# Mutating a minibinder against an Acidobacteriota DNA-binding protein

An arginine that opens a short helical run of basic and nonpolar residues is the landmark of this site on a DNA-binding protein from an Acidobacteriota bacterium.

Target sequence: MSRILIRSMMIVSALAIAFSGYAQKSEPIPPDMMGTPGTIVGFVRDTACLLRNKDASVAKDEESRKCIIQCVRAGSPLAILTKSGELYMPLSSQLPDRDERRRLLPYAGKFVRATGRLFERGGTHAISIEKIEVVSGW

Starting minibinder, 94 residues: QELLKYYEMEVGGMTPEERKEVLKELERLKELLKEKEEFAKAIEKAINIIKKYENYKIELDLIISIEEGVLGVYFKLTDPETGKKEEKLISVHQ

Folding the sequences together gives this model.
Amino acid sequence: MSRILIRSMMIVSALAIAFSGYAQKSEPIPPDMMGTPGTIVGFVRDTACLLRNKDASVAKDEESRKCIIQCVRAGSPLAILTKSGELYMPLSSQLPDRDERRRLLPYAGKFVRATGRLFERGGTHAISIEKIEVVSGW
Amino acid sequence: QELLKYYEMEVGGMTPEERKEVLKELERLKELLKEKEEFAKAIEKAINIIKKYENYKIELDLIISIEEGVLGVYFKLTDPETGKKEEKLISVHQ
Repeated sequence: MSRILIRSMMIVSALAIAFSGYAQKSEPIPPDMMGTPGTIVGFVRDTACLLRNKDASVAKDEESRKCIIQCVRAGSPLAILTKSGELYMPLSSQLPDRDERRRLLPYAGKFVRATGRLFERGGTHAISIEKIEVVSGW
Repeated sequence: QELLKYYEMEVGGMTPEERKEVLKELERLKELLKEKEEFAKAIEKAINIIKKYENYKIELDLIISIEEGVLGVYFKLTDPETGKKEEKLISVHQ
């Protein structure tokens, strides 16, 4: 027996927004800023609940899953949580860097294999994703 | 127009009645988002998967964020005869 959960937000006003047609030029990333090629396997989730709740990990039940989705809906940053407990934040593949939350959003609450360029500094991990696919688990 | 800001739908497994409701809702979303060609096409693909796999157990997660230019539809499809599972992801990322 299934339950359909539907949540939506509707804004009743129509806005005309004039945008400059200016597109910022992408620039080549210097070799020393390209990171290291690599592949990670992990669980895509929000960082807000994960960092606040030291017992949080992958979603093991419906309540945990709802917490993840609630934070994702609220705009929380997304990361890939590896089996070893590392959090890989998404980075843009070009400069200037952009929030790549959008790259992970379709995968929220799923295990993925992400291939690309890996970065580490001061205990913080990041990945510039070239390929990503859903997998069954770690 | 761009009244829809964020939308999510989750179905843990579809009954025949729920399949009709889901298809109806997806057609509504496709019409609502018809001006966003890539989004409408992705929703049409999701509709076609549901119709093609009518005899399967269908689990579905759908997320749309208009502000972020993102759509994702995840399917887990279980063959009732063999228990074999297939996963499909439809995504739009600008």

All structures and outcomes are computed rather than measured, with each change in binding reflecting how a structure predictor rates that variant's interface. Each design is made from, and compared with, the best so far, called the reference.

## The binder's outer strands

Design 1 changes binder glutamate 2 to lysine and scores below the starting sequence. Neither version can be placed reliably on the target, so contacts offer no explanation.

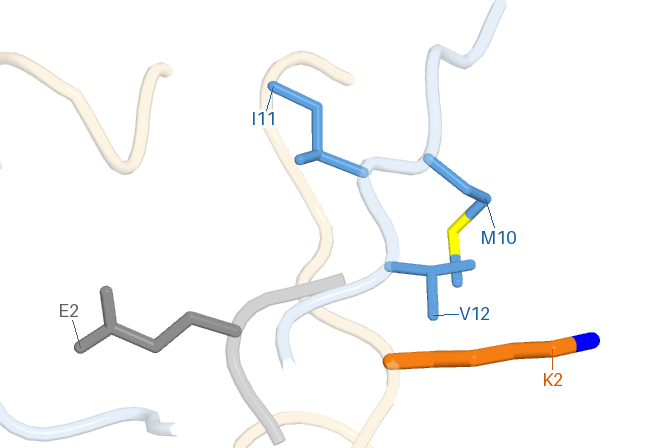
Glutamate 2 to lysine, with the old side chain gray, the new one orange, and target Met10, Ile11 and Val12 blue. These views use one predicted model apiece and draw its polar contacts as dashes; the text counts only contacts that most of the models share.

In design 2, serine 91 to glutamate is predicted to boost binding. A defined pose emerges, in which this fourth-strand glutamate lies against target Tyr107 and hydrogen bonds to it. The longer, acidic side chain plausibly provides an anchor on a basic surface. This design becomes the reference.

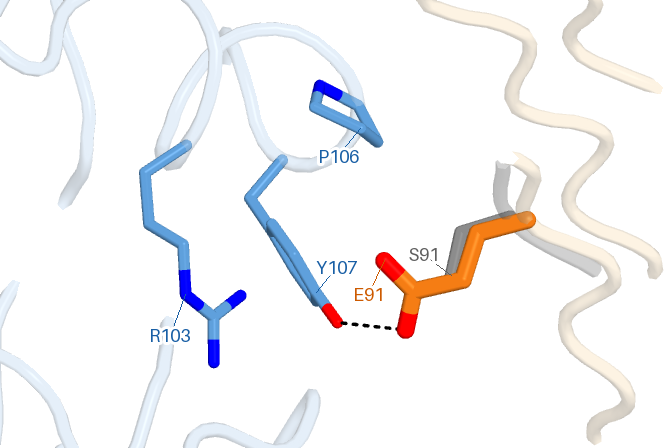
Serine 91 to glutamate, with target Arg103, Pro106 and Tyr107.

Design 3, leucine 3 to lysine, is predicted to be harmless but is not retained. Both residues link the binder's first strand to target Ile11 through a backbone hydrogen bond, which needs no particular side chain.

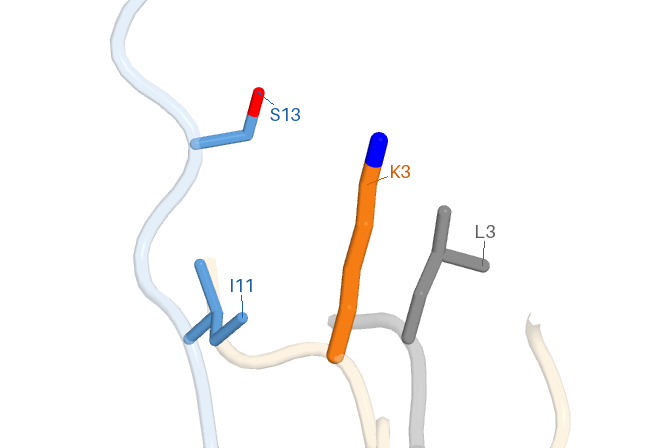
Leucine 3 to lysine, with target Ile11 and Ser13.

## The sheet face and the paired edge

With lysine 76 to glutamate, design 4 scores far above the reference and replaces it. The third-strand lysine has no lasting partner, whereas glutamate hydrogen bonds to target Gln70. The pose shifts, bringing binder Glu8 and Glu10 against target Arg102, moving binder Tyr6 from Arg73 to Arg103, and breaking salt bridges from binder Glu10 and Asp61 to Arg65. Charge reversal probably suits these arginine-rich surroundings.

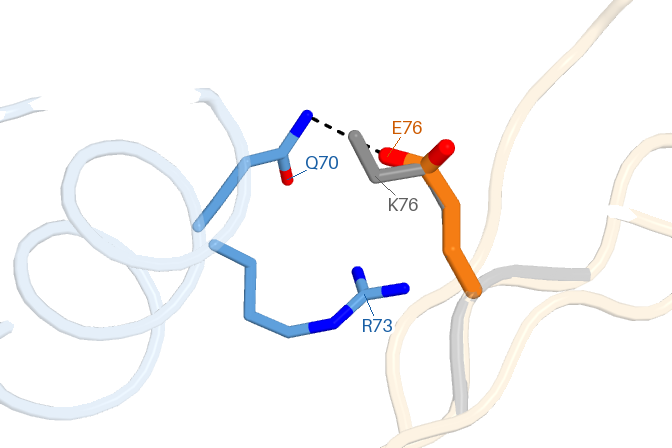
Lysine 76 to glutamate, shown with target Gln70 and Arg73.

Design 5 combines glutamate 2 to methionine, leucine 3 to valine, lysine 5 to tryptophan and tyrosine 6 to phenylalanine, and predicted binding is weaker. Methionine adds contact with target Val12, but position 5 loses its backbone bond to target Met9 and its packing on Ile11, while position 6 leaves target Arg103. Looser strand pairing may contribute, though no mutation is isolated.

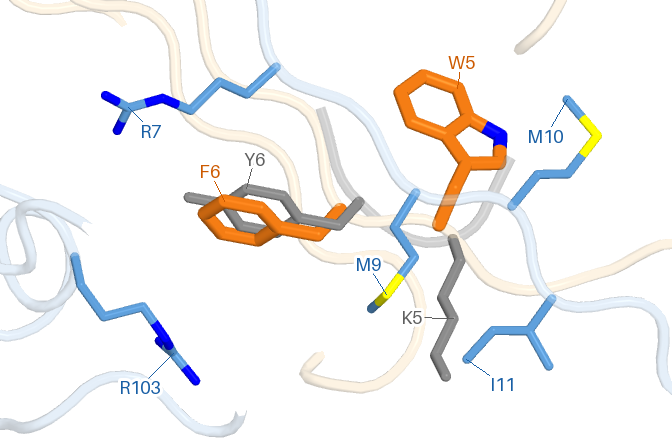
Tyrosine 6 to phenylalanine and lysine 5 to tryptophan, with target Met9, Ile11 and Arg103.

Leucine 3 to aspartate, design 6, is computed to be highly unfavorable. The backbone bond to target Ile11 disappears, the aspartate only grazes Met9 and Met10, and binder Tyr6 parts from target Arg103. A short, acidic residue with little preference for strands may be ill suited beside this nonpolar stretch.

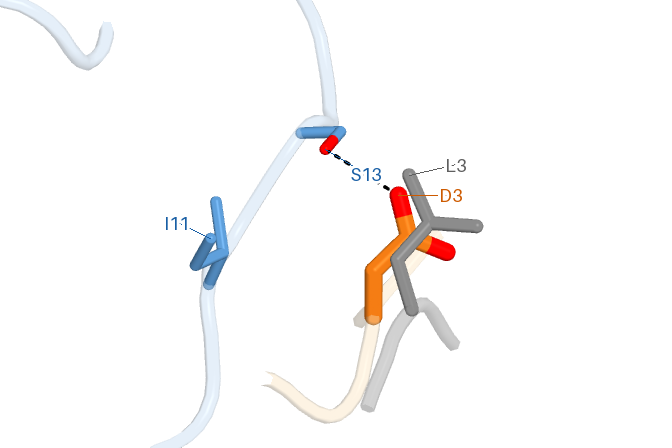
Leucine 3 to aspartate, with target Ile11 and Ser13.

Design 7 takes glutamate 8 to alanine and scores far below the reference. Position 8 gives up both its backbone bond to target Arg7 and its packing on Arg102, and binder Glu91 loses a salt bridge to target Lys110. An acidic side chain near these arginines probably helps hold the strand in place.

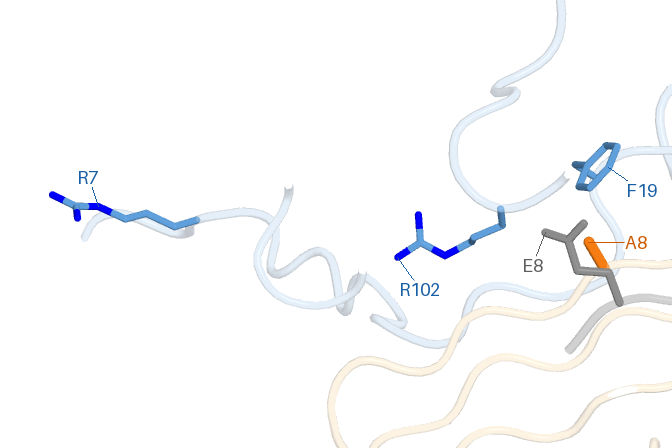
Glutamate 8 to alanine, alongside target Arg7, Phe19 and Arg102.

## The binder's helix and sheet face

In design 8, glutamate 25 to valine is predicted to diminish binding sharply. This residue on the binder's helix only brushes target Ile6, and valine makes no persistent contact. So small a difference does not explain the result, although valine's low helix propensity could matter.

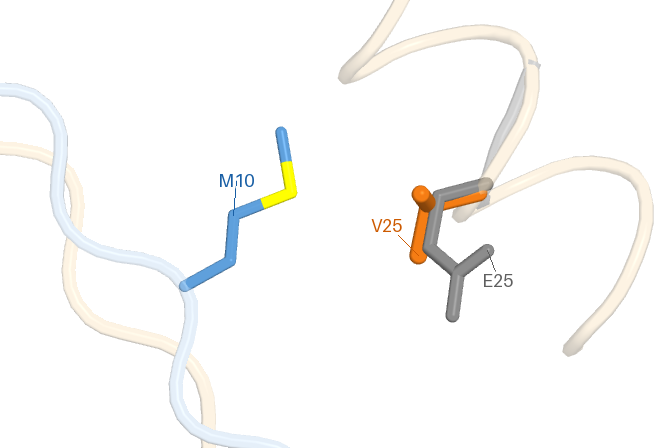
Glutamate 25 to valine, with target Met10.

Design 9, isoleucine 63 to phenylalanine, is predicted to be very harmful. The second-strand isoleucine rests on target Arg102, Leu105 and Pro106, whereas phenylalanine touches Arg102 and Arg103, and binder Tyr6 loses its hold on Arg103. The ring seems too bulky to sit on the small leucine and proline patch.

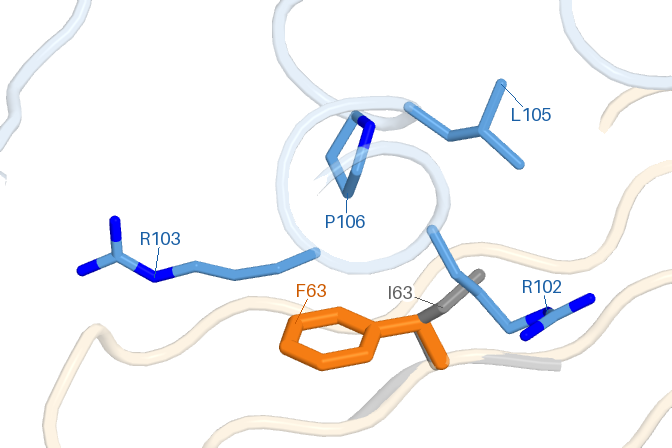
Isoleucine 63 to phenylalanine, with target Arg102, Arg103, Leu105 and Pro106.

Design 10 brings together glutamate 8 to threonine, threonine 15 to aspartate, glutamate 59 to lysine and leucine 89 to glutamate, and predicted binding is much weaker. In a shifted pose, position 8 detaches from target Arg7 and Arg102. Position 89 trades packing on target Lys66 for a salt bridge to Arg65, but approaches the like-charged Glu62. Either change could be responsible, and positions 15 and 59, though scarcely in contact, cannot be excluded.

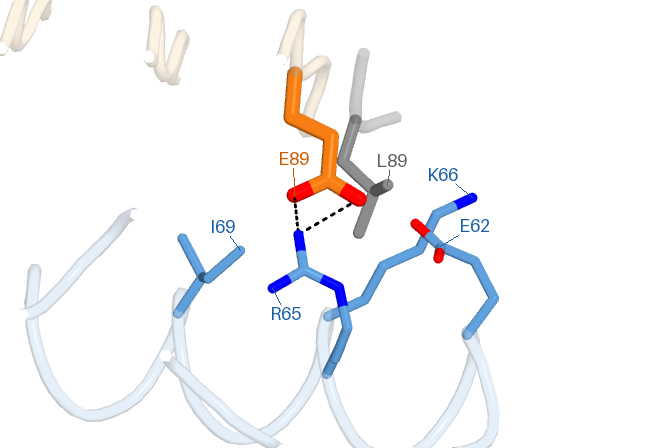
Leucine 89 to glutamate, with target Glu62, Arg65, Lys66 and Ile69.

## Along the edges of the sheet

Leucine 3 to serine, design 11, scores about level with the reference and is not kept. The backbone bond to target Ile11 is lost, as is the packing of binder Glu87 on target Gln70 and binder His93 on target Tyr107. Losing the Ile11 bond therefore seems insufficient to explain design 6, which points instead to aspartate itself, perhaps its negative charge.

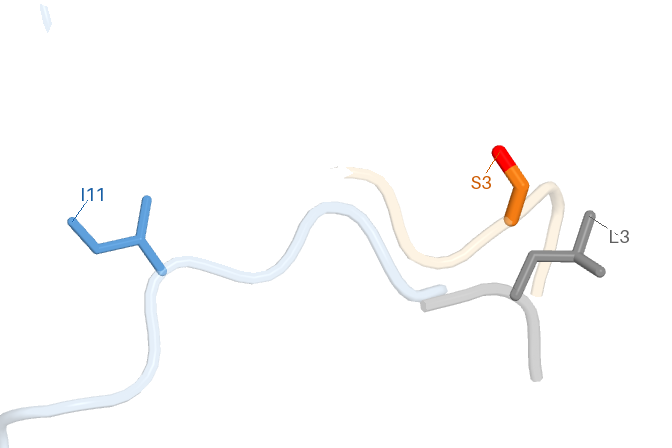
Leucine 3 to serine, with target Ile11.

Design 12 carries glutamate 2 to lysine, glutamate 8 to aspartate, glutamate 87 to serine and glutamate 91 to aspartate, a set computed to be favorable. Binder Asp8 keeps its backbone bond and adds salt bridges to target Arg7 and Arg102, and binder Glu10 also bridges to Arg7. Binder Ser87 packs on target Lys66 instead of Gln70, Asp91 keeps target Arg65 but loses Lys110, and Lys2 stays on target Met10. Binder Tyr74 and Leu89 gain contact with target Pro106 and Ile69, respectively. The shorter acid at position 8 may fit better between the arginines, but the gain cannot be assigned to one mutation. All four enter the reference.

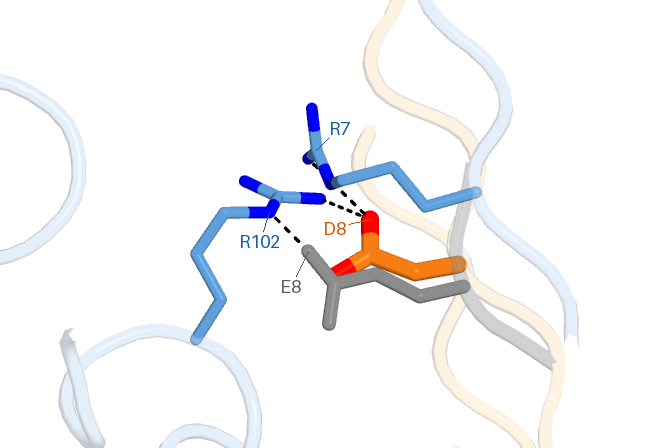
Glutamate 8 to aspartate, with target Arg7 and Arg102.

In design 13, lysine 2 to alanine leaves predicted binding essentially unchanged. Alanine touches target Met10 as lysine does, suggesting that the positive charge adds little. The reference keeps lysine.

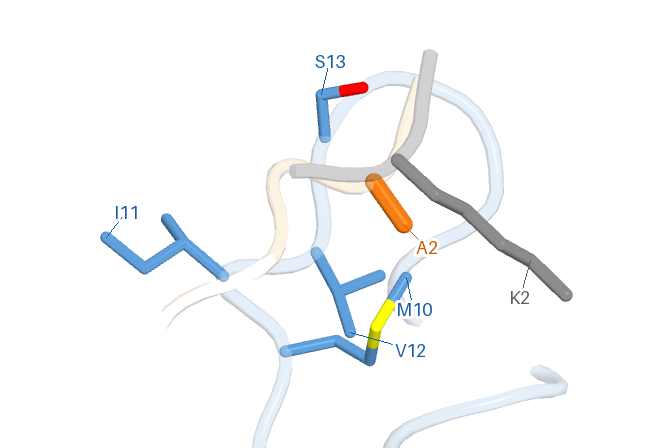
Lysine 2 to alanine, with target Met10 through Ser13.

Design 14 joins tyrosine 6 to leucine, methionine 9 to isoleucine, glycine 12 to glutamine and leucine 89 to histidine, and it scores far below the reference. The binder docks differently. Positions 6 and 12 lose their backbone bonds to target Met9 and Arg3, position 9 leaves target Ile6 and Arg102, and position 89 moves from the target's Ile69 helix to Tyr107 and Val134. Lost strand pairing is a likely cause, though the responsible mutation is unknown.

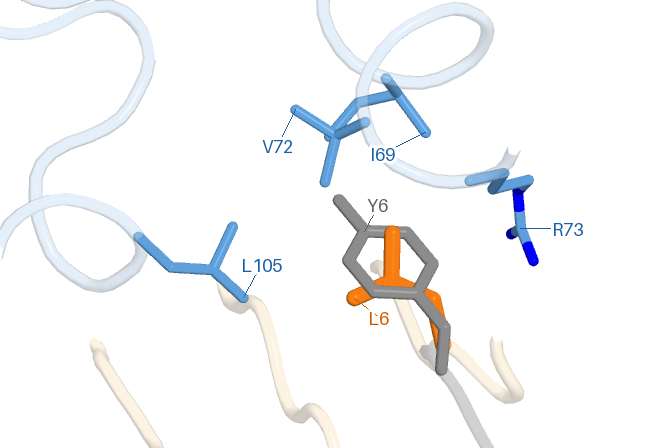
Tyrosine 6 to leucine, with target Ile69, Val72, Arg73 and Leu105.

Valine 11 to alanine, design 15, is computed to be neutral and is not carried forward. Packing on target Ile4 dwindles to a glancing touch, and binder Asp61 slips off target Leu105. Both contacts appear dispensable.

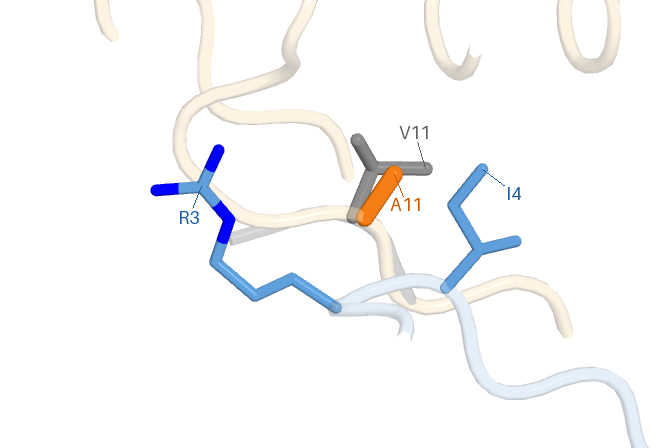
Valine 11 to alanine, with target Arg3 and Ile4.

## The surface around target Pro106

Design 16 changes tyrosine 74 to glycine, which is predicted to diminish binding greatly. The third-strand tyrosine spans target Ile69, Leu105 and Pro106, a patch that glycine hardly reaches. Binder Glu10 also loses its salt bridge to target Arg7, and new contacts, including binder Glu59 with target Arg73, do not compensate. Removing the ring probably leaves a gap and may loosen the sheet.

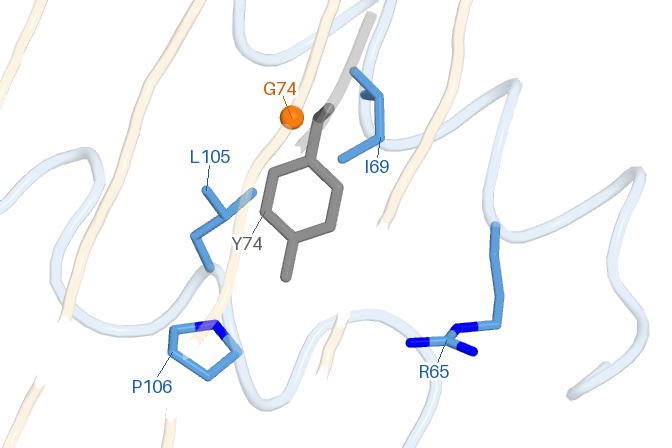
Tyrosine 74 to glycine, with target Arg65, Ile69, Leu105 and Pro106.

Design 17 combines leucine 3 to arginine, glycine 13 to valine, valine 70 to tryptophan and histidine 93 to isoleucine, and is computed to be strongly unfavorable. No reliable pose remains. In the reference, binder Val70 and His93 both rest on target Pro106 and Tyr107, and the histidine hydrogen bonds to Lys110 and the Pro106 backbone. Tryptophan may crowd this corner, and isoleucine's side chain cannot hydrogen bond, but the four effects are not separable.

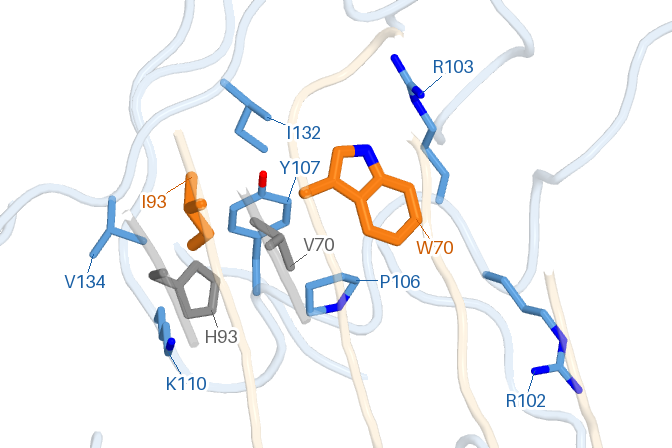
Histidine 93 to isoleucine and valine 70 to tryptophan, with target Pro106, Tyr107, Lys110 and Val134.

## The interface as a whole

Design 12 is the best overall, scoring far above the start with a confidently predicted interface. Its net mutations are glutamate 2 to lysine, glutamate 8 to aspartate, lysine 76 to glutamate, glutamate 87 to serine and serine 91 to aspartate.

Final sequence: QKLLKYYDMEVGGMTPEERKEVLKELERLKELLKEKEEFAKAIEKAINIIKKYENYKIELDLIISIEEGVLGVYFELTDPETGKKESKLIDVHQ

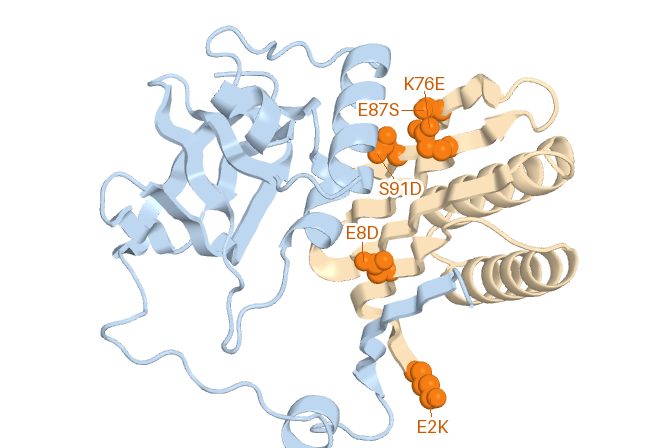
The final complex, with the target pale blue, the binder pale orange, and side chains that differ from the start as orange spheres.

The predictions favor a binder whose first strand pairs, backbone to backbone, with target residues 3 to 13, and whose acidic side chains face the target's basic surface. Single mutations support acids at binder positions 8, 76 and 91, while modelled salt bridges suggest the same for 10, 61 and 68. Target Ile69, Leu105 and Pro106 call for closely fitted nonpolar cover, supplied by isoleucine at binder position 63 and an aromatic ring at 74. Binder Val70, Leu89 and His93 extend that cover, although they are mutated only in combinations.

Binder positions 2 and 11 tolerate alanine, and position 3 tolerates lysine or serine. The predictions disfavor aspartate at 3, loss of the acid at 8, valine at 25, a bulky ring at 63, glycine at 74 and lysine at 76.